# Mutating an antibody against a DUF427 protein

The target is a DUF427 domain-containing protein from Devosia.

Target sequence (residues cited without a prefix): MQPHSKTSDFTIAPVEGRVHIVVDDAQIIDSRRALRLERPGAPARIYVPMEDIRSDLLLATDERRQTELGEVHLYTVRTATATVENAAEYVSEPAPGVETLRDHVHFLDDKARCEISPV

Starting antibody Fv (heavy chain H: and light chain L:, each numbered sequentially): VH: EVQLVESGAEVKKPGASVKVSCKASGYTFDEHNIHWVRQAPGQRLEWMGWILHFPELTKYSQKFQDRVTITRDTSASTAYMELSSLRSEDTAIYYCARQTIIVSRRRPGTYVSVLDYWGQGTLVTVSS VL: QSALTQPASVSGSPGQSITISCTGTSSDVEDFDDVSWFQQHPGKAPKLMLYDVSERPSGVSSRFSGSKSGNTASLTISGLQAEDEADYYCSSYLEGNRFVFGGGTKLTVL

This is the structural model for those sequences.
Amino acid sequence: MQPHSKTSDFTIAPVEGRVHIVVDDAQIIDSRRALRLERPGAPARIYVPMEDIRSDLLLATDERRQTELGEVHLYTVRTATATVENAAEYVSEPAPGVETLRDHVHFLDDKARCEISPV
Amino acid sequence: EVQLVESGAEVKKPGASVKVSCKASGYTFDEHNIHWVRQAPGQRLEWMGWILHFPELTKYSQKFQDRVTITRDTSASTAYMELSSLRSEDTAIYYCARQTIIVSRRRPGTYVSVLDYWGQGTLVTVSS
Amino acid sequence: QSALTQPASVSGSPGQSITISCTGTSSDVEDFDDVSWFQQHPGKAPKLMLYDVSERPSGVSSRFSGSKSGNTASLTISGLQAEDEADYYCSSYLEGNRFVFGGGTKLTVL
């Protein structure tokens, strides 16, 4: 993976370690291939490959948004005990300079807990 | 009742392609991955790849990634597997299988994945 | 992918119990916690018999049970019957929605 251009201020790098995403006290993702997106003035964001997610847990919605990272599709998380609407942003058409985020998912901080364990 | 019904047996010459279909019924097609697994005569089960329906994403085993294409038609609740550049060693029964997740009773707060329903299998014979 | 090892064959008499082992031997098989077992009669598709090491799907006889110790899972069939004669495969889930299969064990009922 190449570093992002400094002119856009985005930096993308692999997360070292395992990333767990927890929704409603259930671990829905365990990934060693997550990416960290950083830019000045904003909290870091964690992106997990869509292929690392158990497919039955994510439901596509009709909501698409154009963002500075490109087009994202919103997904609802359905666990055994809860439905958390619009909990995740899937990067379908990344903007120039952030192509490595294609097919990755960011879980919104107010709807999921992201835990990183060192290797 | 969940069913996966595959297309009929095929006879092909080396170098040709084959496309096997897998029509699903009895569940919400869009909510489950479909996997393709093959079994050559007298051989073990061999995982080939899967398709996620929304978004449409595929993952292939390294052995097949240059020759296999898995697709789906959501309006027909049907998945497809196409294998190109066929060789005699591709003679096998090709199965589709549905992935389901289940809450683990052994490990609270976690999920397990299963291939719970399988198609009847499609025999593809490659002979010169 | 030689991630899962099974004996090539086992045999037993009607009414007895038999056990088939499945050992994870690859670094790709993490913790060996998501194990399934399949029964395959000749000319038929595999049928899921156990998942999550020991859980039976609806409609599977309680004669089929499962366990694990470390990186070895076991399928036990009690009260062996003629229709149990089949091939048995273990499988393990791998990250990225992938599955690996053992080489299979032929069960003969004598």

Nothing here was made or measured; all structures and binding effects are computed predictions.

## Mutant 1

Problem: Is predicted binding gained or reduced with H:H32N and H:L57F?

Solution: Greatly reduced. H:H32 rests against D56, which the shorter asparagine only grazes. H:F57 keeps the leucine's contact with D103 but trades M50 for E51. The backbone hydrogen bond from H:I101 to D56 also disappears, so a looser hold on D56 may contribute.

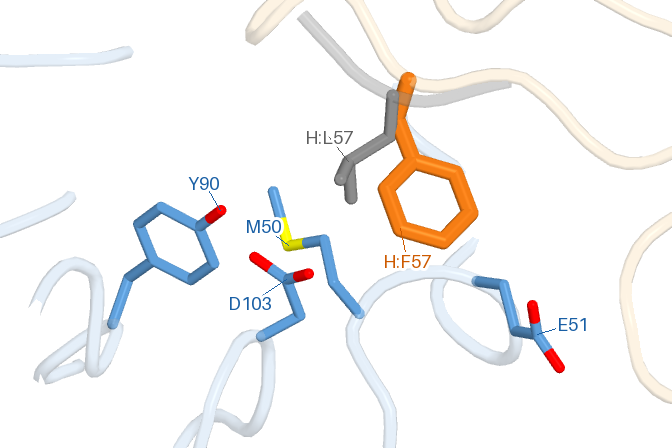
H:L57F near M50, E51, Y90 and D103, with the old side chain gray, the new one orange and target residues blue. Only one of the repeated predictions is pictured each time, with dashes for its possible hydrogen bonds; the text goes by what most predictions agree on, which may be fewer bonds.

## Mutant 2

Problem: Should we expect H:H53Q to boost binding?

Solution: No, expect little change. Neither side chain steadily touches the target. Two contacts lost elsewhere, H:F54 with Y75 and H:Y111 with A26, seem to cost little. The starting design remains the running best.

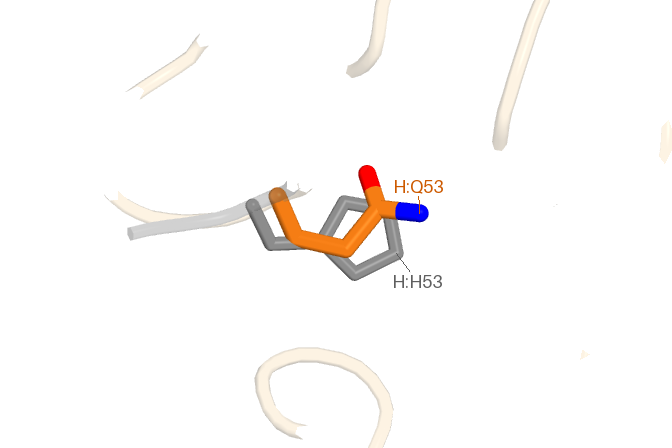
H:H53Q, with no target residue near enough to draw.

## Mutant 3

Problem: What is the expected affinity change with H:E31G, H:L57K, H:Y111T and H:S113E?

Solution: A large decrease, with no reliable bound structure. Originally, H:E31 forms a salt bridge with R78, H:L57 touches M50 and D103, H:Y111 lies against A26 and L57, and H:S113 hydrogen-bonds to R54. Glycine cannot keep the bridge and threonine lacks tyrosine's reach, but no single cause is isolated.

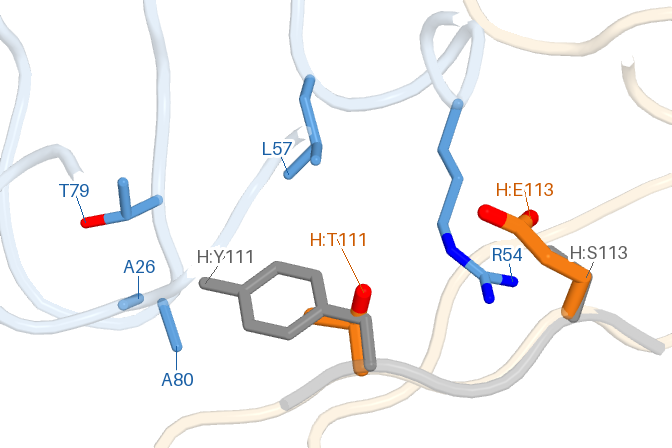
H:Y111T and H:S113E overlaid on the earlier pose, near A26, R54, L57, T79 and A80.

## Mutant 4

Problem: Which is predicted to bind more tightly, the running best or a mutant with H:T100V, H:Y111F, L:E30G and L:E95R?

Solution: The running best, by far; the mutant's placement is uncertain. H:T100 only brushes D56, so the other changes seem likelier causes. Phenylalanine lacks the hydroxyl that bonds to A80's backbone, and both glutamates that pair with R32 are gone, one replaced by a potentially repulsive arginine.

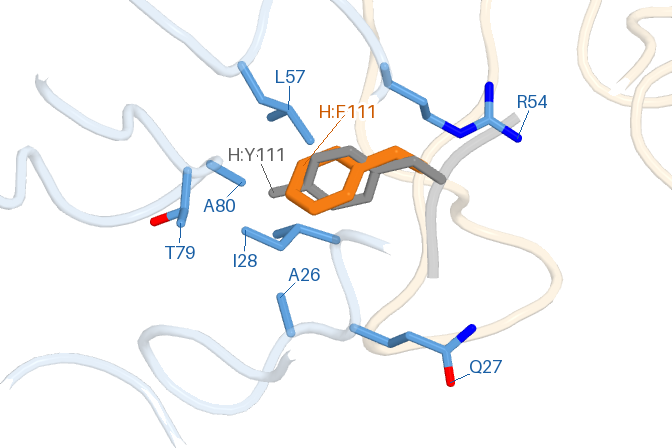
H:Y111F near A26, R54, L57 and A80.

## Mutant 5

Problem: Do H:L52H, H:P55V, H:S113A and L:Y93T make a stronger predicted binder?

Solution: No, a much weaker one, without a dependable pose. In the running best, H:L52 touches M50 and S55, while H:P55 nestles against M50, Y75 and Y90. H:S113 and L:Y93 both hold R54, so removing a hydroxyl and an aromatic ring probably leaves that arginine less supported.

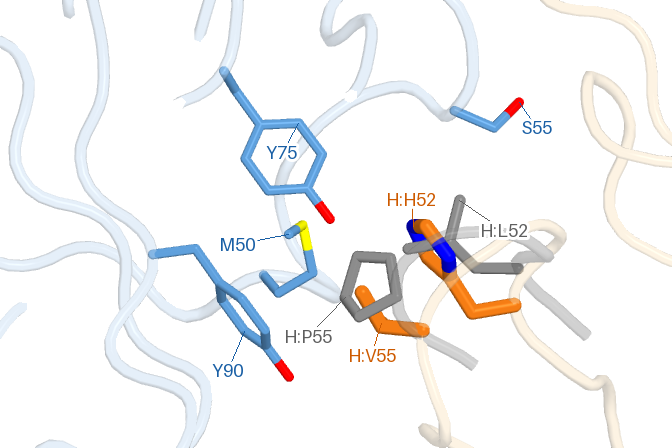
H:P55V and H:L52H near M50, S55, Y75 and Y90.

## Mutant 6

Problem: If H:T100S and H:I101V were the only differences from the running best, would modelled binding stay the same?

Solution: No, it would increase, and both are carried forward. H:S100 grazes D56 as threonine does. H:V101 keeps isoleucine's packing against R54 and D56 and its backbone bond to D56, and adds contact with L57. The smaller residues may seat CDR-H3 more snugly.

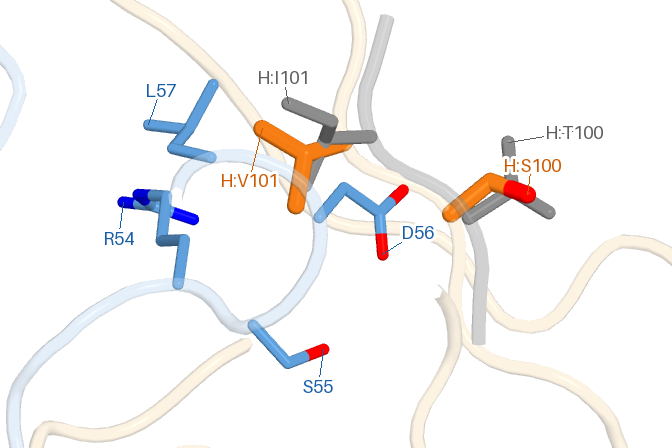
H:I101V and H:T100S near R54, S55, D56 and L57.

## Mutant 7

Problem: Is computed binding gained or reduced with H:N33L, H:L52H, H:S113A and L:E95Y?

Solution: Sharply reduced. H:L33 touches S55 without asparagine's hydrogen bonding, H:A113 cannot bond to R54, and L:Y95 leans on R32 but loses the bond to its backbone. H:H52 gives up M50. Simple contact seems a poor substitute for these polar interactions.

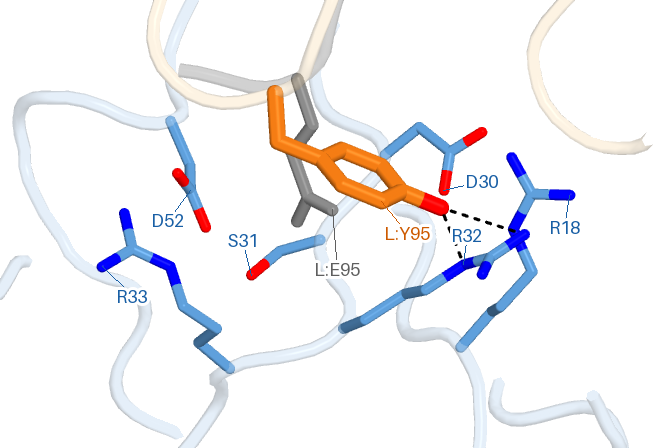
L:E95Y near S31, R32, R33 and D52.

## Mutant 8

Problem: Should we expect H:G109L and H:Y111T to boost binding?

Solution: No, expect a decline. H:L109 still bonds to Q27 through its backbone and also reaches the target's H20. H:T111 meets D30, abandoning tyrosine's contacts with A26, R54, L57 and A80. The pose shifts and H:N33 loses a hydrogen bond to S55, suggesting that the original pair helps position the antibody.

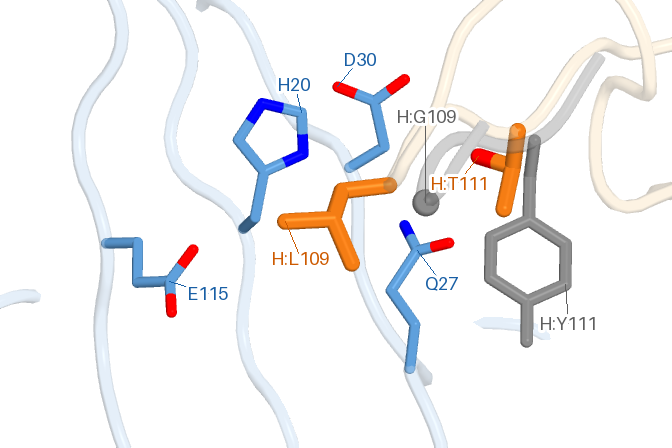
H:Y111T and H:G109L near target residues H20, Q27 and D30, with the old binder overlaid on the new pose.

## Mutant 9

Problem: What is the expected affinity change for H:L52Q?

Solution: A decrease. Leucine touches both M50 and S55, whereas polar glutamine keeps only S55. Losing the nonpolar contact plausibly matters, as may the hydrogen bonds lost from H:H32 to D56 and from H:F54 to Y75.

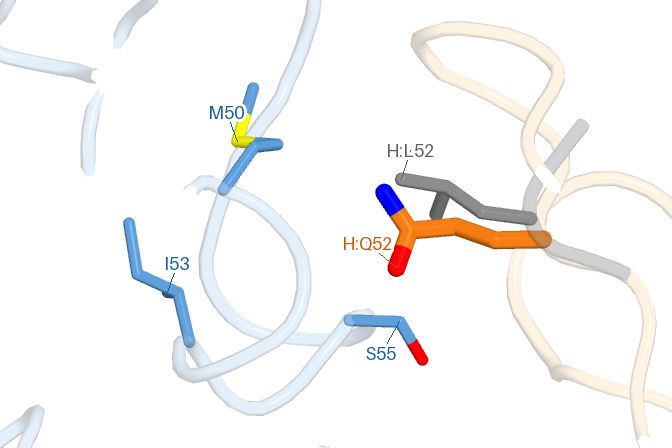
H:L52Q near M50, I53 and S55.

## Mutant 10

Problem: Compare H:L52Q plus H:Q99F with the running best: which is modelled to bind more tightly?

Solution: The running best, by a wide margin. The previous mutant's losses recur, and H:E31 leaves L59. H:Q99 only skims D56, and phenylalanine merely skims S55 and D56, apparently adding bulk without useful packing.

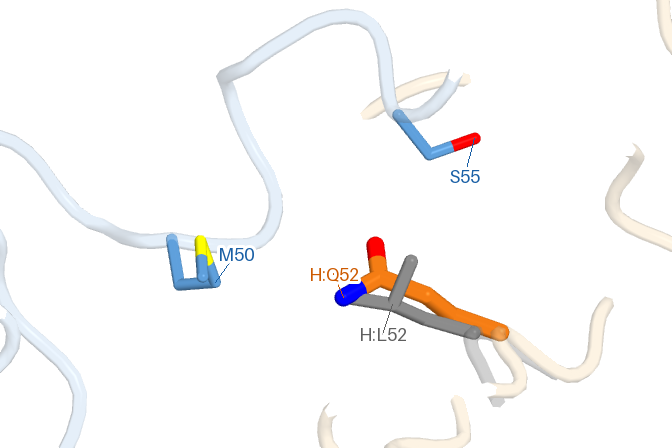
H:L52Q beside M50 and S55.

## Mutant 11

Problem: Is a mutant with H:W50I, H:L57Y, H:V112T and L:E95I predicted to be stronger?

Solution: No, far weaker, and it cannot be placed reliably. In the running best, H:W50 lies against E51, H:L57 meets M50, H:V112 grazes R54, and L:E95 bonds to R32's backbone. Isoleucine supplies neither tryptophan's broad face nor glutamate's hydrogen bond, which may explain part of the drop.

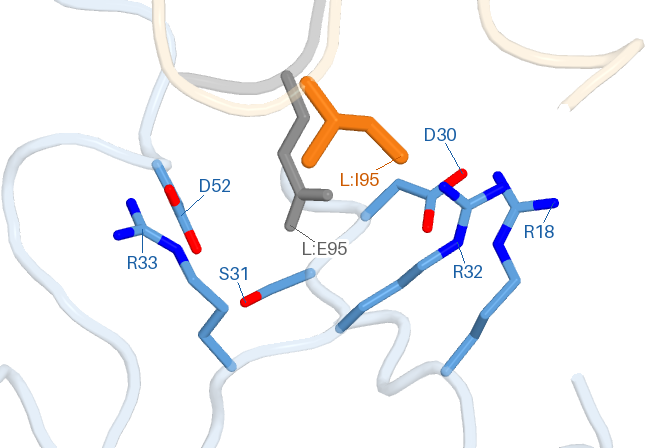
L:E95I overlaid on the earlier pose, near S31, R32, R33 and D52.

## Mutant 12

Problem: If L:D34E were the only difference, would predicted binding remain the same?

Solution: No, it would increase, and the mutation is kept. Both acids form a salt bridge with R54, but glutamate's extra methylene may improve the geometry. Nearby, L:D31 gains a bridge to R32.

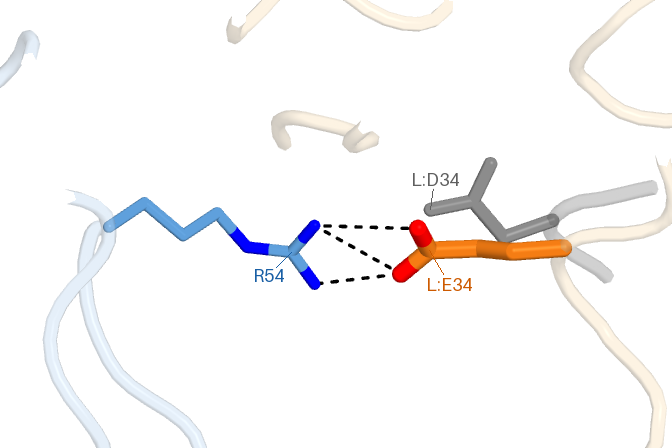
L:D34E beside R54.

## Mutant 13

Problem: Is modelled binding gained or reduced with H:H32K, H:N33A, H:L52M and H:P55S?

Solution: Greatly reduced. H:K32 turns a glancing contact into a salt bridge with D56, and H:M52 trades S55 for M50. However, H:A33 loses the hydrogen bond to S55, and H:S55 loses proline's packing against M50, Y75 and Y90. These losses probably outweigh the new bridge.

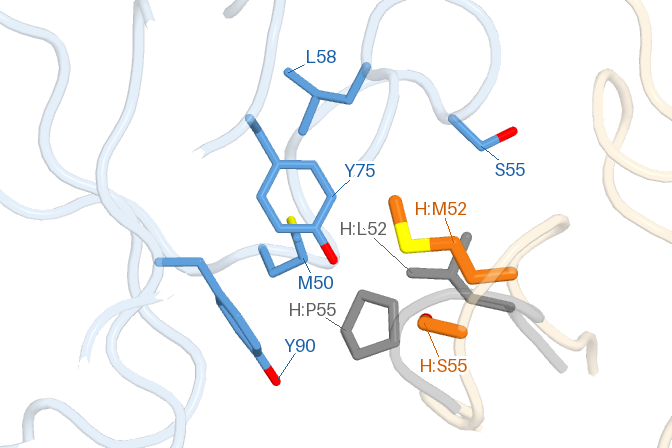
H:L52M and H:P55S near M50, S55, L58, Y75 and Y90.

## Mutant 14

Problem: Should we expect H:D30T, H:H32K, H:L52Q and L:Y93F to boost binding?

Solution: Yes, a boost is predicted, and all four are kept. H:K32 again bridges to D56, now with H:N33 and H:P55 intact; this plausibly helps, though no mutation is isolated. Neither H:D30 nor H:T30 steadily touches the target, L:F93 preserves packing against R54, and L:E30 loses its bridge to R32. H:L52Q, unfavorable alone earlier, may cost less here because leucine in the running best already packs against S55 only, as glutamine does.

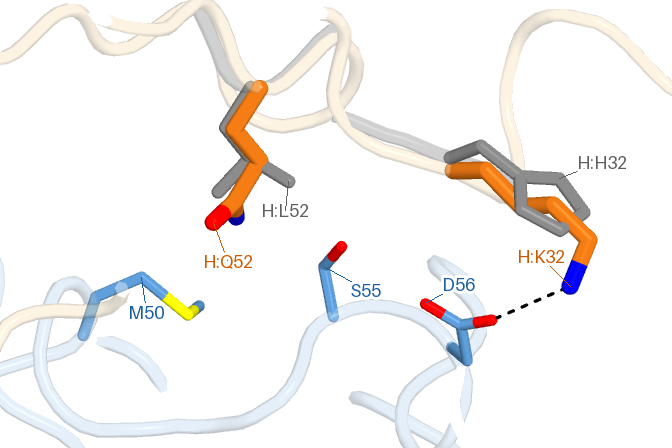
H:L52Q and H:H32K near M50, S55 and D56.

## What this target wants

Mutant 14 is the best design, predicted to bind far better than the start. It carries H:D30T, H:H32K, H:L52Q, H:T100S, H:I101V, L:D34E and L:Y93F.

Final sequence: VH: EVQLVESGAEVKKPGASVKVSCKASGYTFTEKNIHWVRQAPGQRLEWMGWIQHFPELTKYSQKFQDRVTITRDTSASTAYMELSSLRSEDTAIYYCARQSVIVSRRRPGTYVSVLDYWGQGTLVTVSS VL: QSALTQPASVSGSPGQSITISCTGTSSDVEDFDEVSWFQQHPGKAPKLMLYDVSERPSGVSSRFSGSKSGNTASLTISGLQAEDEADYYCSSFLEGNRFVFGGGTKLTVL

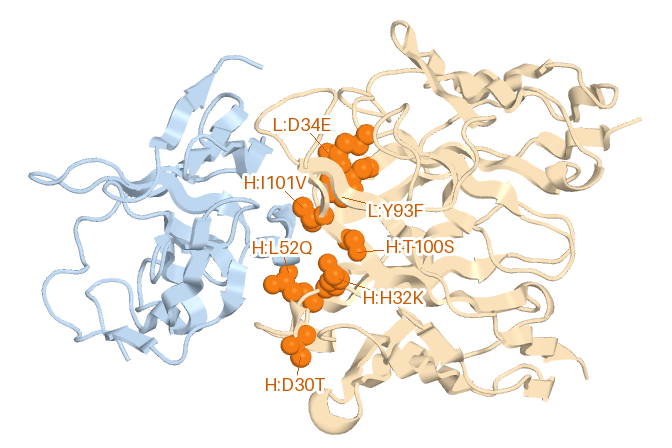
The final complex, with the target pale blue, the binder pale orange and changed side chains as orange spheres.

The predictions favor a close hold on the stretch from R54 to L57. Around R54, they favor glutamate at L:34, an aromatic ring at L:93 and a hydroxyl at H:113. Asparagine at H:33 bonds to S55, lysine at H:32 complements D56, and valine at H:101 and tyrosine at H:111 cover L57.

Around this core, the favored design keeps H:P55 and H:L57 against M50, H:W50 and H:K59 against E51, and H:G109 bonded to Q27. Acids at H:31, L:31 and L:95 face the target's arginines.

The predictions argue against stripping away hydrogen-bonding groups, shrinking the aromatic residues or disturbing the packing around M50. Most of these preferences come from combined mutations, so they are firmer for patches than for single positions.